# Designing a nanobody against a sigma 54 modulation protein

The nanobody covers a stretch of β-sheet where hydrophobic side chains lie among arginines and glutamates. This surface belongs to the target, a sigma 54 modulation protein / S30EA ribosomal protein from Planctomycetota. All structures and binding effects here come from computation, not from laboratory measurement.

Target sequence: MAISVHARGIRMTESLKSWVETKLESAVSRLGHRGQSVRVLLFDENGPNRGGEDKACRVVVRMARNETLVVEDKDVHIHALVDRVCDRIALAIDRRAERRRAHR

Starting nanobody: QVQLVESGGGLVQPRGSLRLSCAASGFIEDIFGVSWYRQAPGKEREMVSTIRIVSDSTNYSDSVKGRFTISRDNAKNTVYLHMNSLKPEDTAVYYCNAYSFDDDPWGQGTQVTVSS

Backbone model:
Amino acid sequence: MAISVHARGIRMTESLKSWVETKLESAVSRLGHRGQSVRVLLFDENGPNRGGEDKACRVVVRMARNETLVVEDKDVHIHALVDRVCDRIALAIDRRAERRRAHR
Amino acid sequence: QVQLVESGGGLVQPRGSLRLSCAASGFIEDIFGVSWYRQAPGKEREMVSTIRIVSDSTNYSDSVKGRFTISRDNAKNTVYLHMNSLKPEDTAVYYCNAYSFDDDPWGQGTQVTVSS
């Protein structure tokens, strides 16, 4: 499963990128072969005219049968943001697995 | 890739109202925000309004504040510009522009004409 991290309007260091990749790998690990790709998008939410720099994170998980899971959030602190998004992704994956078992 | 198609332009009387639509297709998950711009004959293109997809945060140029409203309908992948209290100086070609990950695509534009 390919994980890619992209930034627009936010400074992305190699260490931040590696840290994000590691967090996402752990968060999506339960998908196994059902996951096709994970795109992590980090971007400036407030634009240039605002005080305080809110950052946003959108994670797009593409799965088999054209299923897509999207989670997004914002925070002024990039590490707290990514941690929270990763928790939400893991939870969403678990809920999806529960629904699939309930329909079988 | 993201593609945008505007619609809803036309001729309208002063103090009238009009709703423009910007329909998105393609890799719509890559869109972070959508802006409306306009260009009147002989003038530079100017920003009118912007909406951010994550927060639904909106911004407006001073010339349209209080008269125009930007909104979106996620089920239709469409962003709207609701224009009220229209004036002759609002006459322009209106373009939508996506702030997306790999590029910032533009629509072809839709003409708005407010009679004087």

Numbering runs sequentially along each chain rather than by an antibody scheme. Each candidate mutates the working design, the best nanobody so far, and is compared with it.

## 1. What does aspartate 30 to threonine do?

Prediction: The mutation is predicted to be neutral and is not kept. Asp30, in CDR1, forms a salt bridge with the target's Arg39. Threonine lacks the necessary charge, but its pose is uncertain and the contacts do not explain the tie.

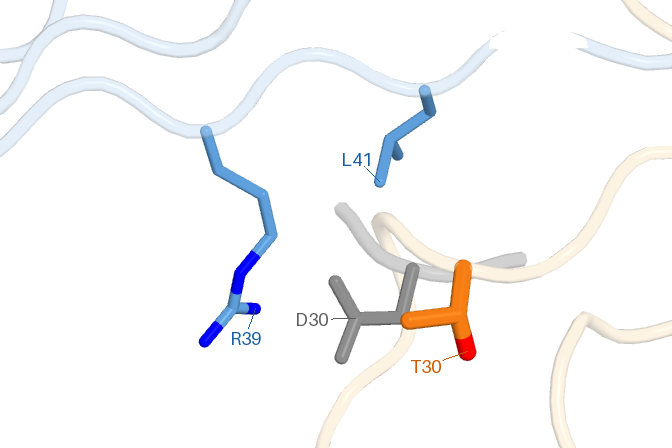
Aspartate 30 to threonine near Arg39 and Leu41, with the old side chain gray, the new one orange and target residues blue. In every panel, a dashed line is a polar contact in that particular model; the text goes by what most predictions agree on, which may be fewer bonds.

## 2. How does valine 54 to lysine fare?

Prediction: This candidate is predicted to bind more weakly and is dropped. Val54, in CDR2, rests against the target's Phe43, Ala56 and Glu72. Lysine yields no reliable pose, and may be too long for this spot despite the nearby acid.

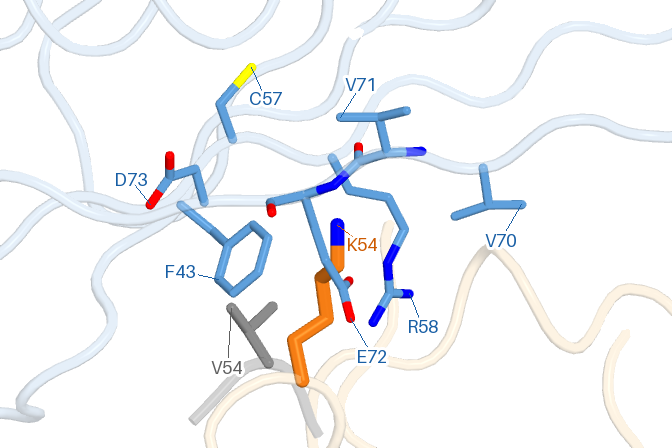
Valine 54 to lysine, overlaid on the earlier pose, near the target's Phe43, Arg58 and Glu72.

## 3. What comes of serine 100 to glutamate?

Prediction: No real change is expected, so serine stays. Both residues hydrogen-bond to the target's Arg8 through the CDR3 backbone, and glutamate adds no salt bridge. Elsewhere, the nanobody's Phe32 replaces Tyr99 against Arg8, and its Ile31 loses a backbone hydrogen bond to the target's Arg58.

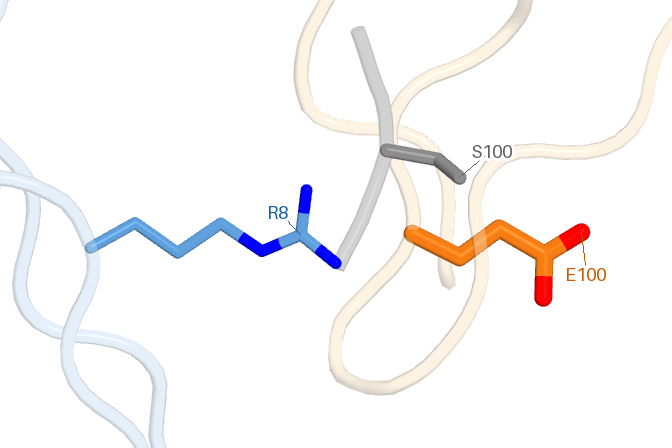
Serine 100 to glutamate beside the target's Arg8.

## 4. What about phenylalanine 32 to glutamine?

Prediction: The mutation is expected to hurt and is discarded. Phe32, in CDR1, covers the target's Leu41 and Phe43. With glutamine the pose becomes uncertain, plausibly because a polar amide is a poor partner for this hydrophobic patch.

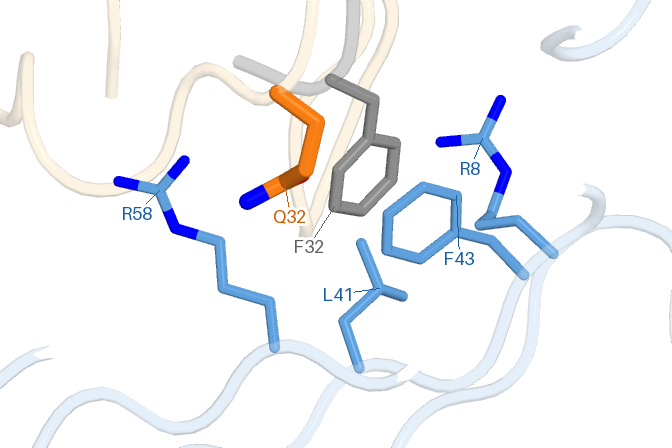
Phenylalanine 32 to glutamine near the target's Leu41 and Phe43.

## 5. What follows from aspartate 104 to tyrosine?

Prediction: The candidate is inferior by the score, and aspartate remains. Asp104, in CDR3, makes a salt bridge with the target's Arg8. Uncharged tyrosine cannot, which may be why no dependable pose emerges.

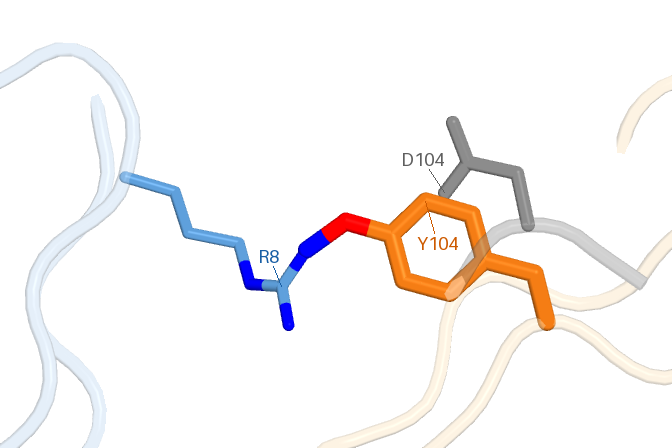
Aspartate 104 to tyrosine beside the target's Arg8.

## 6. How does aspartate 30 to glutamine compare?

Prediction: It is predicted to be deleterious and is set aside. Glutamine gives up the charge that pairs with the target's Arg39, and its placement is unclear. Threonine ties without that charge, however, so charge alone cannot explain the result.

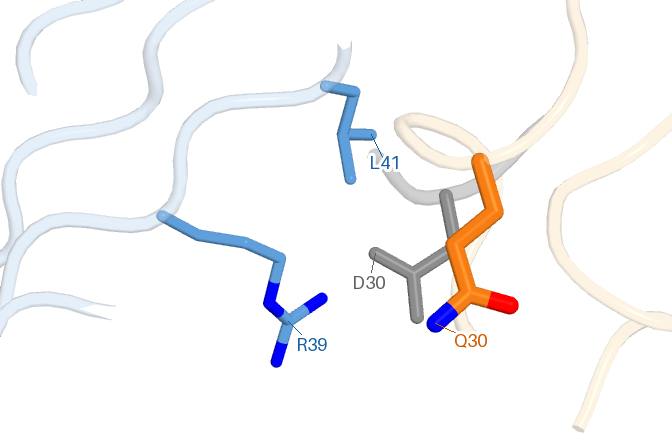
Aspartate 30 to glutamine near the target's Arg39 and Leu41.

## 7. What does aspartate 30 to glutamate do?

Prediction: This candidate is predicted to bind more tightly and becomes the working design. Glu30 keeps the salt bridge to the target's Arg39, lies against that residue and adds a bridge to Arg62. The extra methylene probably lets the acid reach both. The nanobody's Glu29 and Phe101 also gain contact with the target's Val70 and Arg58 respectively, while its Tyr99 leaves Arg8.

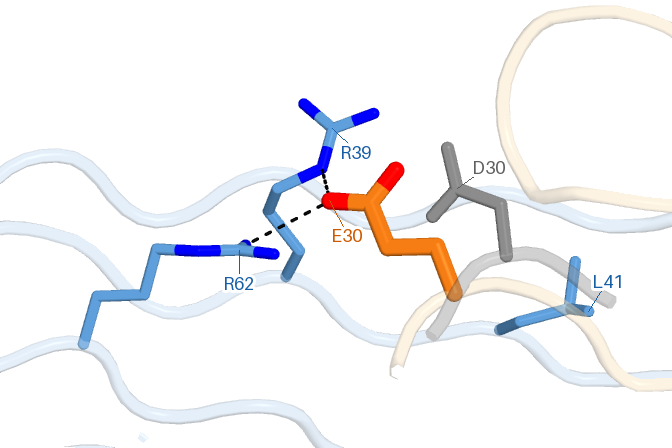
Aspartate 30 to glutamate with the target's Arg39 and Arg62.

## 8. What comes of valine 54 to alanine?

Prediction: The mutation is expected to help and is carried forward. Valine now touches the target's Phe43 and Glu72, whereas alanine touches only Glu72. Farther off, the nanobody's Asp103 gains a backbone hydrogen bond to the target's Arg8. Together with the lysine result, this suggests a cramped spot where a small side chain lets the loops settle.

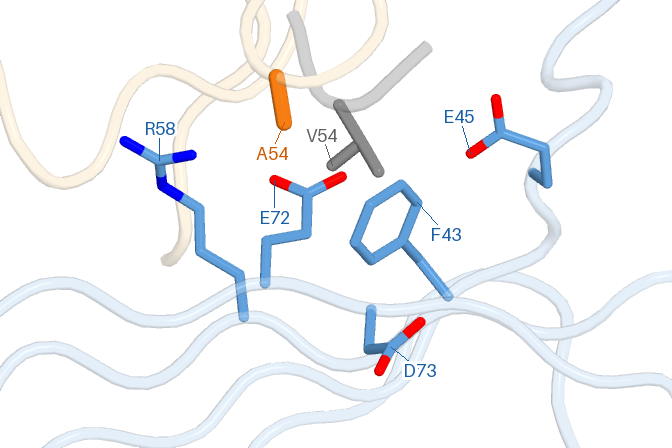
Valine 54 to alanine near the target's Phe43 and Glu72.

## 9. How does aspartate 103 to alanine fare?

Prediction: The two designs are level by the score, so aspartate stays. The CDR3 backbone hydrogen bond to the target's Arg8 gives way to a glancing contact. The nanobody's Arg52 gains a salt bridge to the target's Glu45 while its Glu29 loses one to Arg62, and these shifts may cancel.

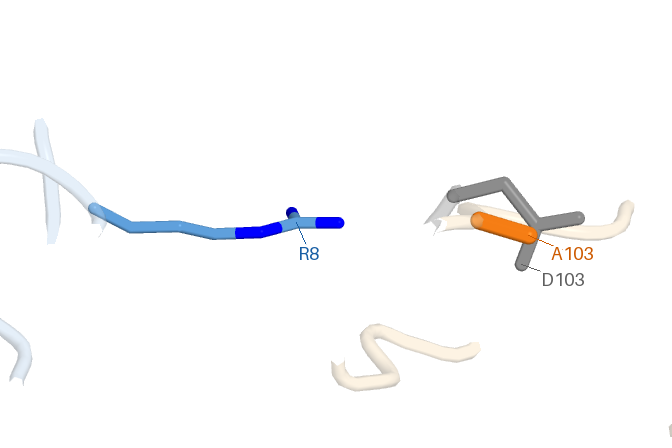
Aspartate 103 to alanine beside the target's Arg8.

## 10. What about phenylalanine 101 to glutamine?

Prediction: Much weaker binding is predicted, and the mutation is dropped. Phe101, in CDR3, nestles among the target's Arg39, Val40, Leu41 and Arg58. Glutamine leaves the pose unresolved, probably because it cannot match a flat, nonpolar ring against leucine and the arginine stems.

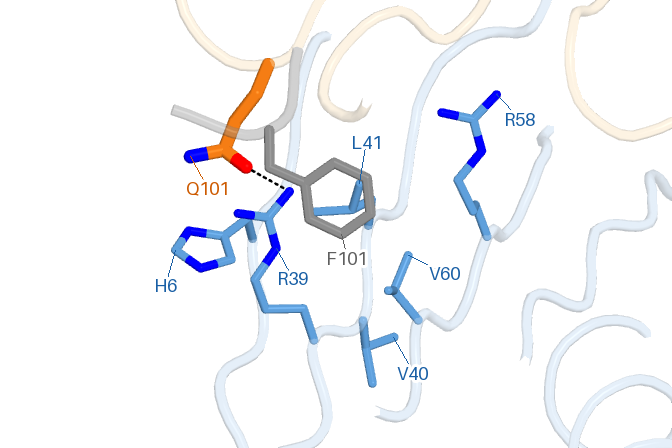
Phenylalanine 101 to glutamine among the target's Arg39, Val40, Leu41 and Arg58.

## 11. What follows from phenylalanine 32 to isoleucine?

Prediction: The mutation is predicted to be beneficial and joins the working design. Isoleucine keeps the contacts with the target's Leu41 and Phe43 and trades Arg8 for Arg58. The nanobody's Arg52 now lies against Phe43 and forms salt bridges with the target's Glu45 and Glu72. Unlike glutamine, isoleucine stays hydrophobic, and its smaller bulk may let CDR2 approach.

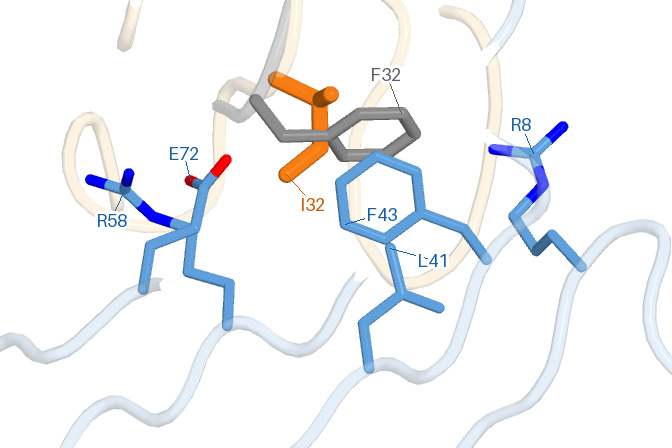
Phenylalanine 32 to isoleucine near the target's Leu41, Phe43 and Arg58.

## 12. How does tyrosine 99 to phenylalanine compare?

Prediction: The effect is expected to be neutral, and tyrosine is retained. At this stage either CDR3 ring lies against the target's Arg8, and phenylalanine also reaches Phe43. The hydroxyl appears to matter little.

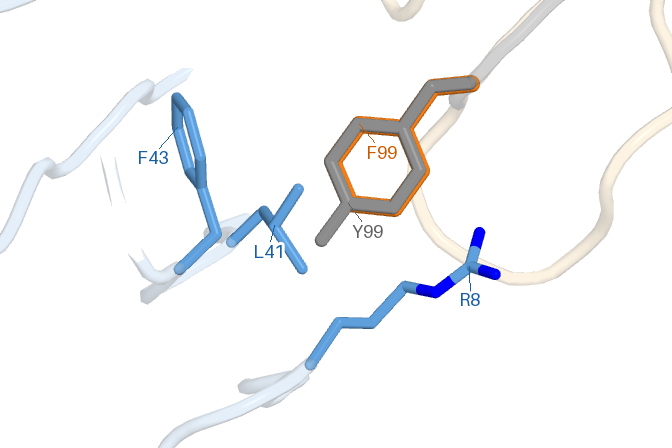
Tyrosine 99 to phenylalanine near the target's Arg8 and Phe43.

## 13. What does serine 100 to valine do?

Prediction: Binding is predicted to be about the same, so serine remains. The hydrogen bond to the target's Arg8 persists, as it does with glutamate. Because the backbone makes it, the side chain seems fairly free to vary.

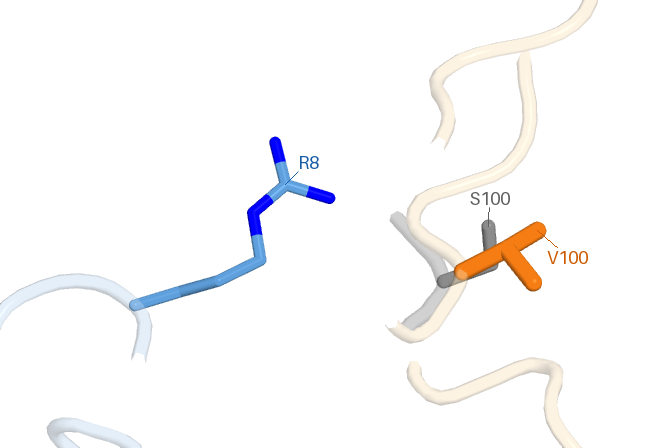
Serine 100 to valine beside the target's Arg8.

## 14. What comes of glutamate 30 to glutamine?

Prediction: This mutation is expected to hurt and is not adopted. Glutamine still lies against the target's Arg39 but loses the salt bridges to Arg39 and Arg62. Since the two side chains are similar in size, glutamate's advantage likely needs charge as well as reach.

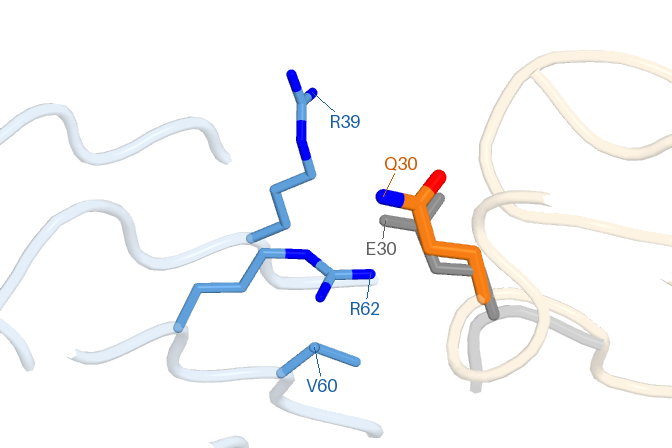
Glutamate 30 to glutamine near the target's Arg39 and Arg62.

## 15. How does phenylalanine 101 to glutamate fare?

Prediction: The candidate is far inferior by the score and is discarded. The ring that contacts the target's Arg39, Val40, Leu41 and Arg58 is gone, and no trustworthy pose results. Even between arginines, an acid apparently cannot replace nonpolar packing.

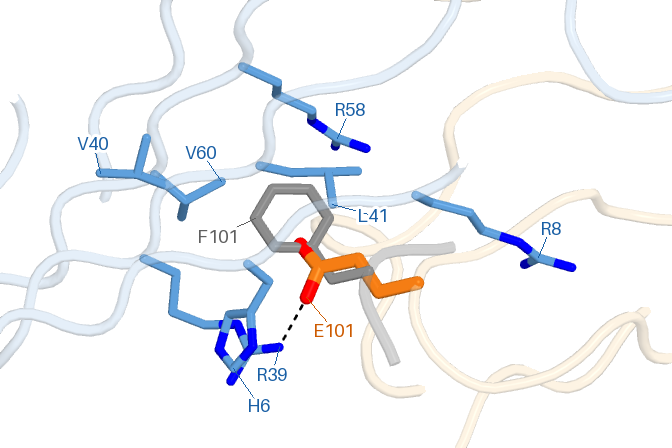
Phenylalanine 101 to glutamate among the target's Arg39, Leu41 and Arg58.

## 16. What about phenylalanine 101 to tryptophan?

Prediction: It is predicted to be strongly deleterious, and phenylalanine stays. Tryptophan keeps the ring's contacts and adds the target's His6 and Val60, while the nanobody's Ile31, Arg52 and Ser55 gain hydrogen bonds. However, its Glu30 loses packing against Arg39 and the bridge to Arg62, and its Ile32 leaves Arg58. The larger ring may displace CDR1, though the contacts do not fully explain so large a drop.

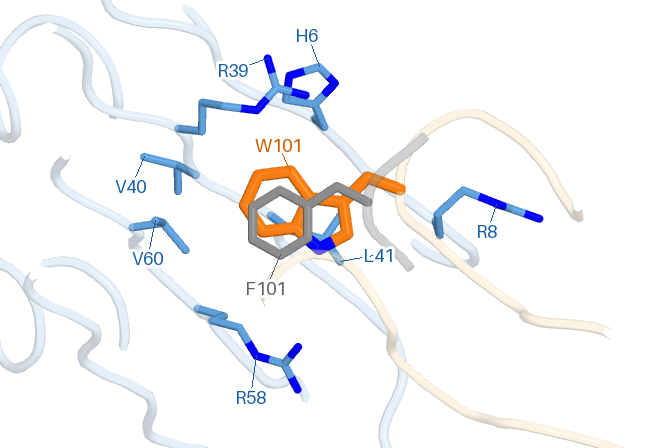
Phenylalanine 101 to tryptophan among the target's His6, Arg39, Leu41, Arg58 and Val60.

## What does this target want from a binder?

The best design combines aspartate 30 to glutamate, valine 54 to alanine and phenylalanine 32 to isoleucine. It is predicted to bind much more tightly than the starting nanobody, with a confidently modelled interface.

Final nanobody: QVQLVESGGGLVQPRGSLRLSCAASGFIEEIIGVSWYRQAPGKEREMVSTIRIASDSTNYSDSVKGRFTISRDNAKNTVYLHMNSLKPEDTAVYYCNAYSFDDDPWGQGTQVTVSS

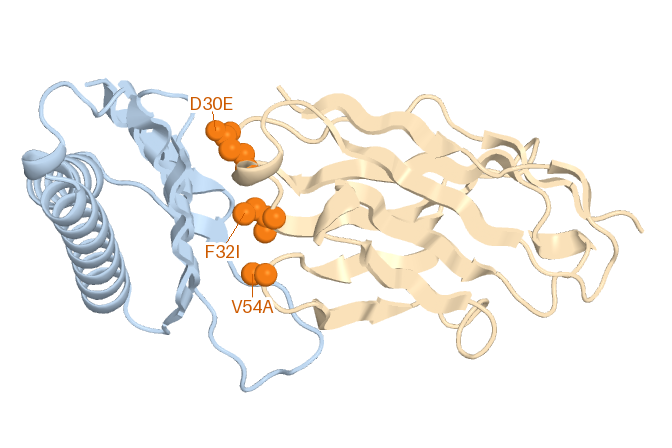
The final complex, with the target pale blue, the nanobody pale orange and the mutated side chains as orange spheres.

The predictions favor a closely fitted hydrophobic center: phenylalanine at nanobody position 101 and isoleucine at 32, both against the target's Leu41 and Arg58. Around it they favor complementary charges, with the nanobody's Glu30 spanning Arg39 and Arg62 and its Asp104 pairing with Arg8. The nanobody's Glu29, Arg52 and Asp102 also form modelled salt bridges, although no candidate tests them. Position 54 does best small, while 99, 100 and 103 tolerate the substitutions tried.

The predictions argue against glutamine at 30 or 32, lysine at 54 and tyrosine at 104. Above all, they disfavor replacing Phe101 with either a polar side chain or a larger ring.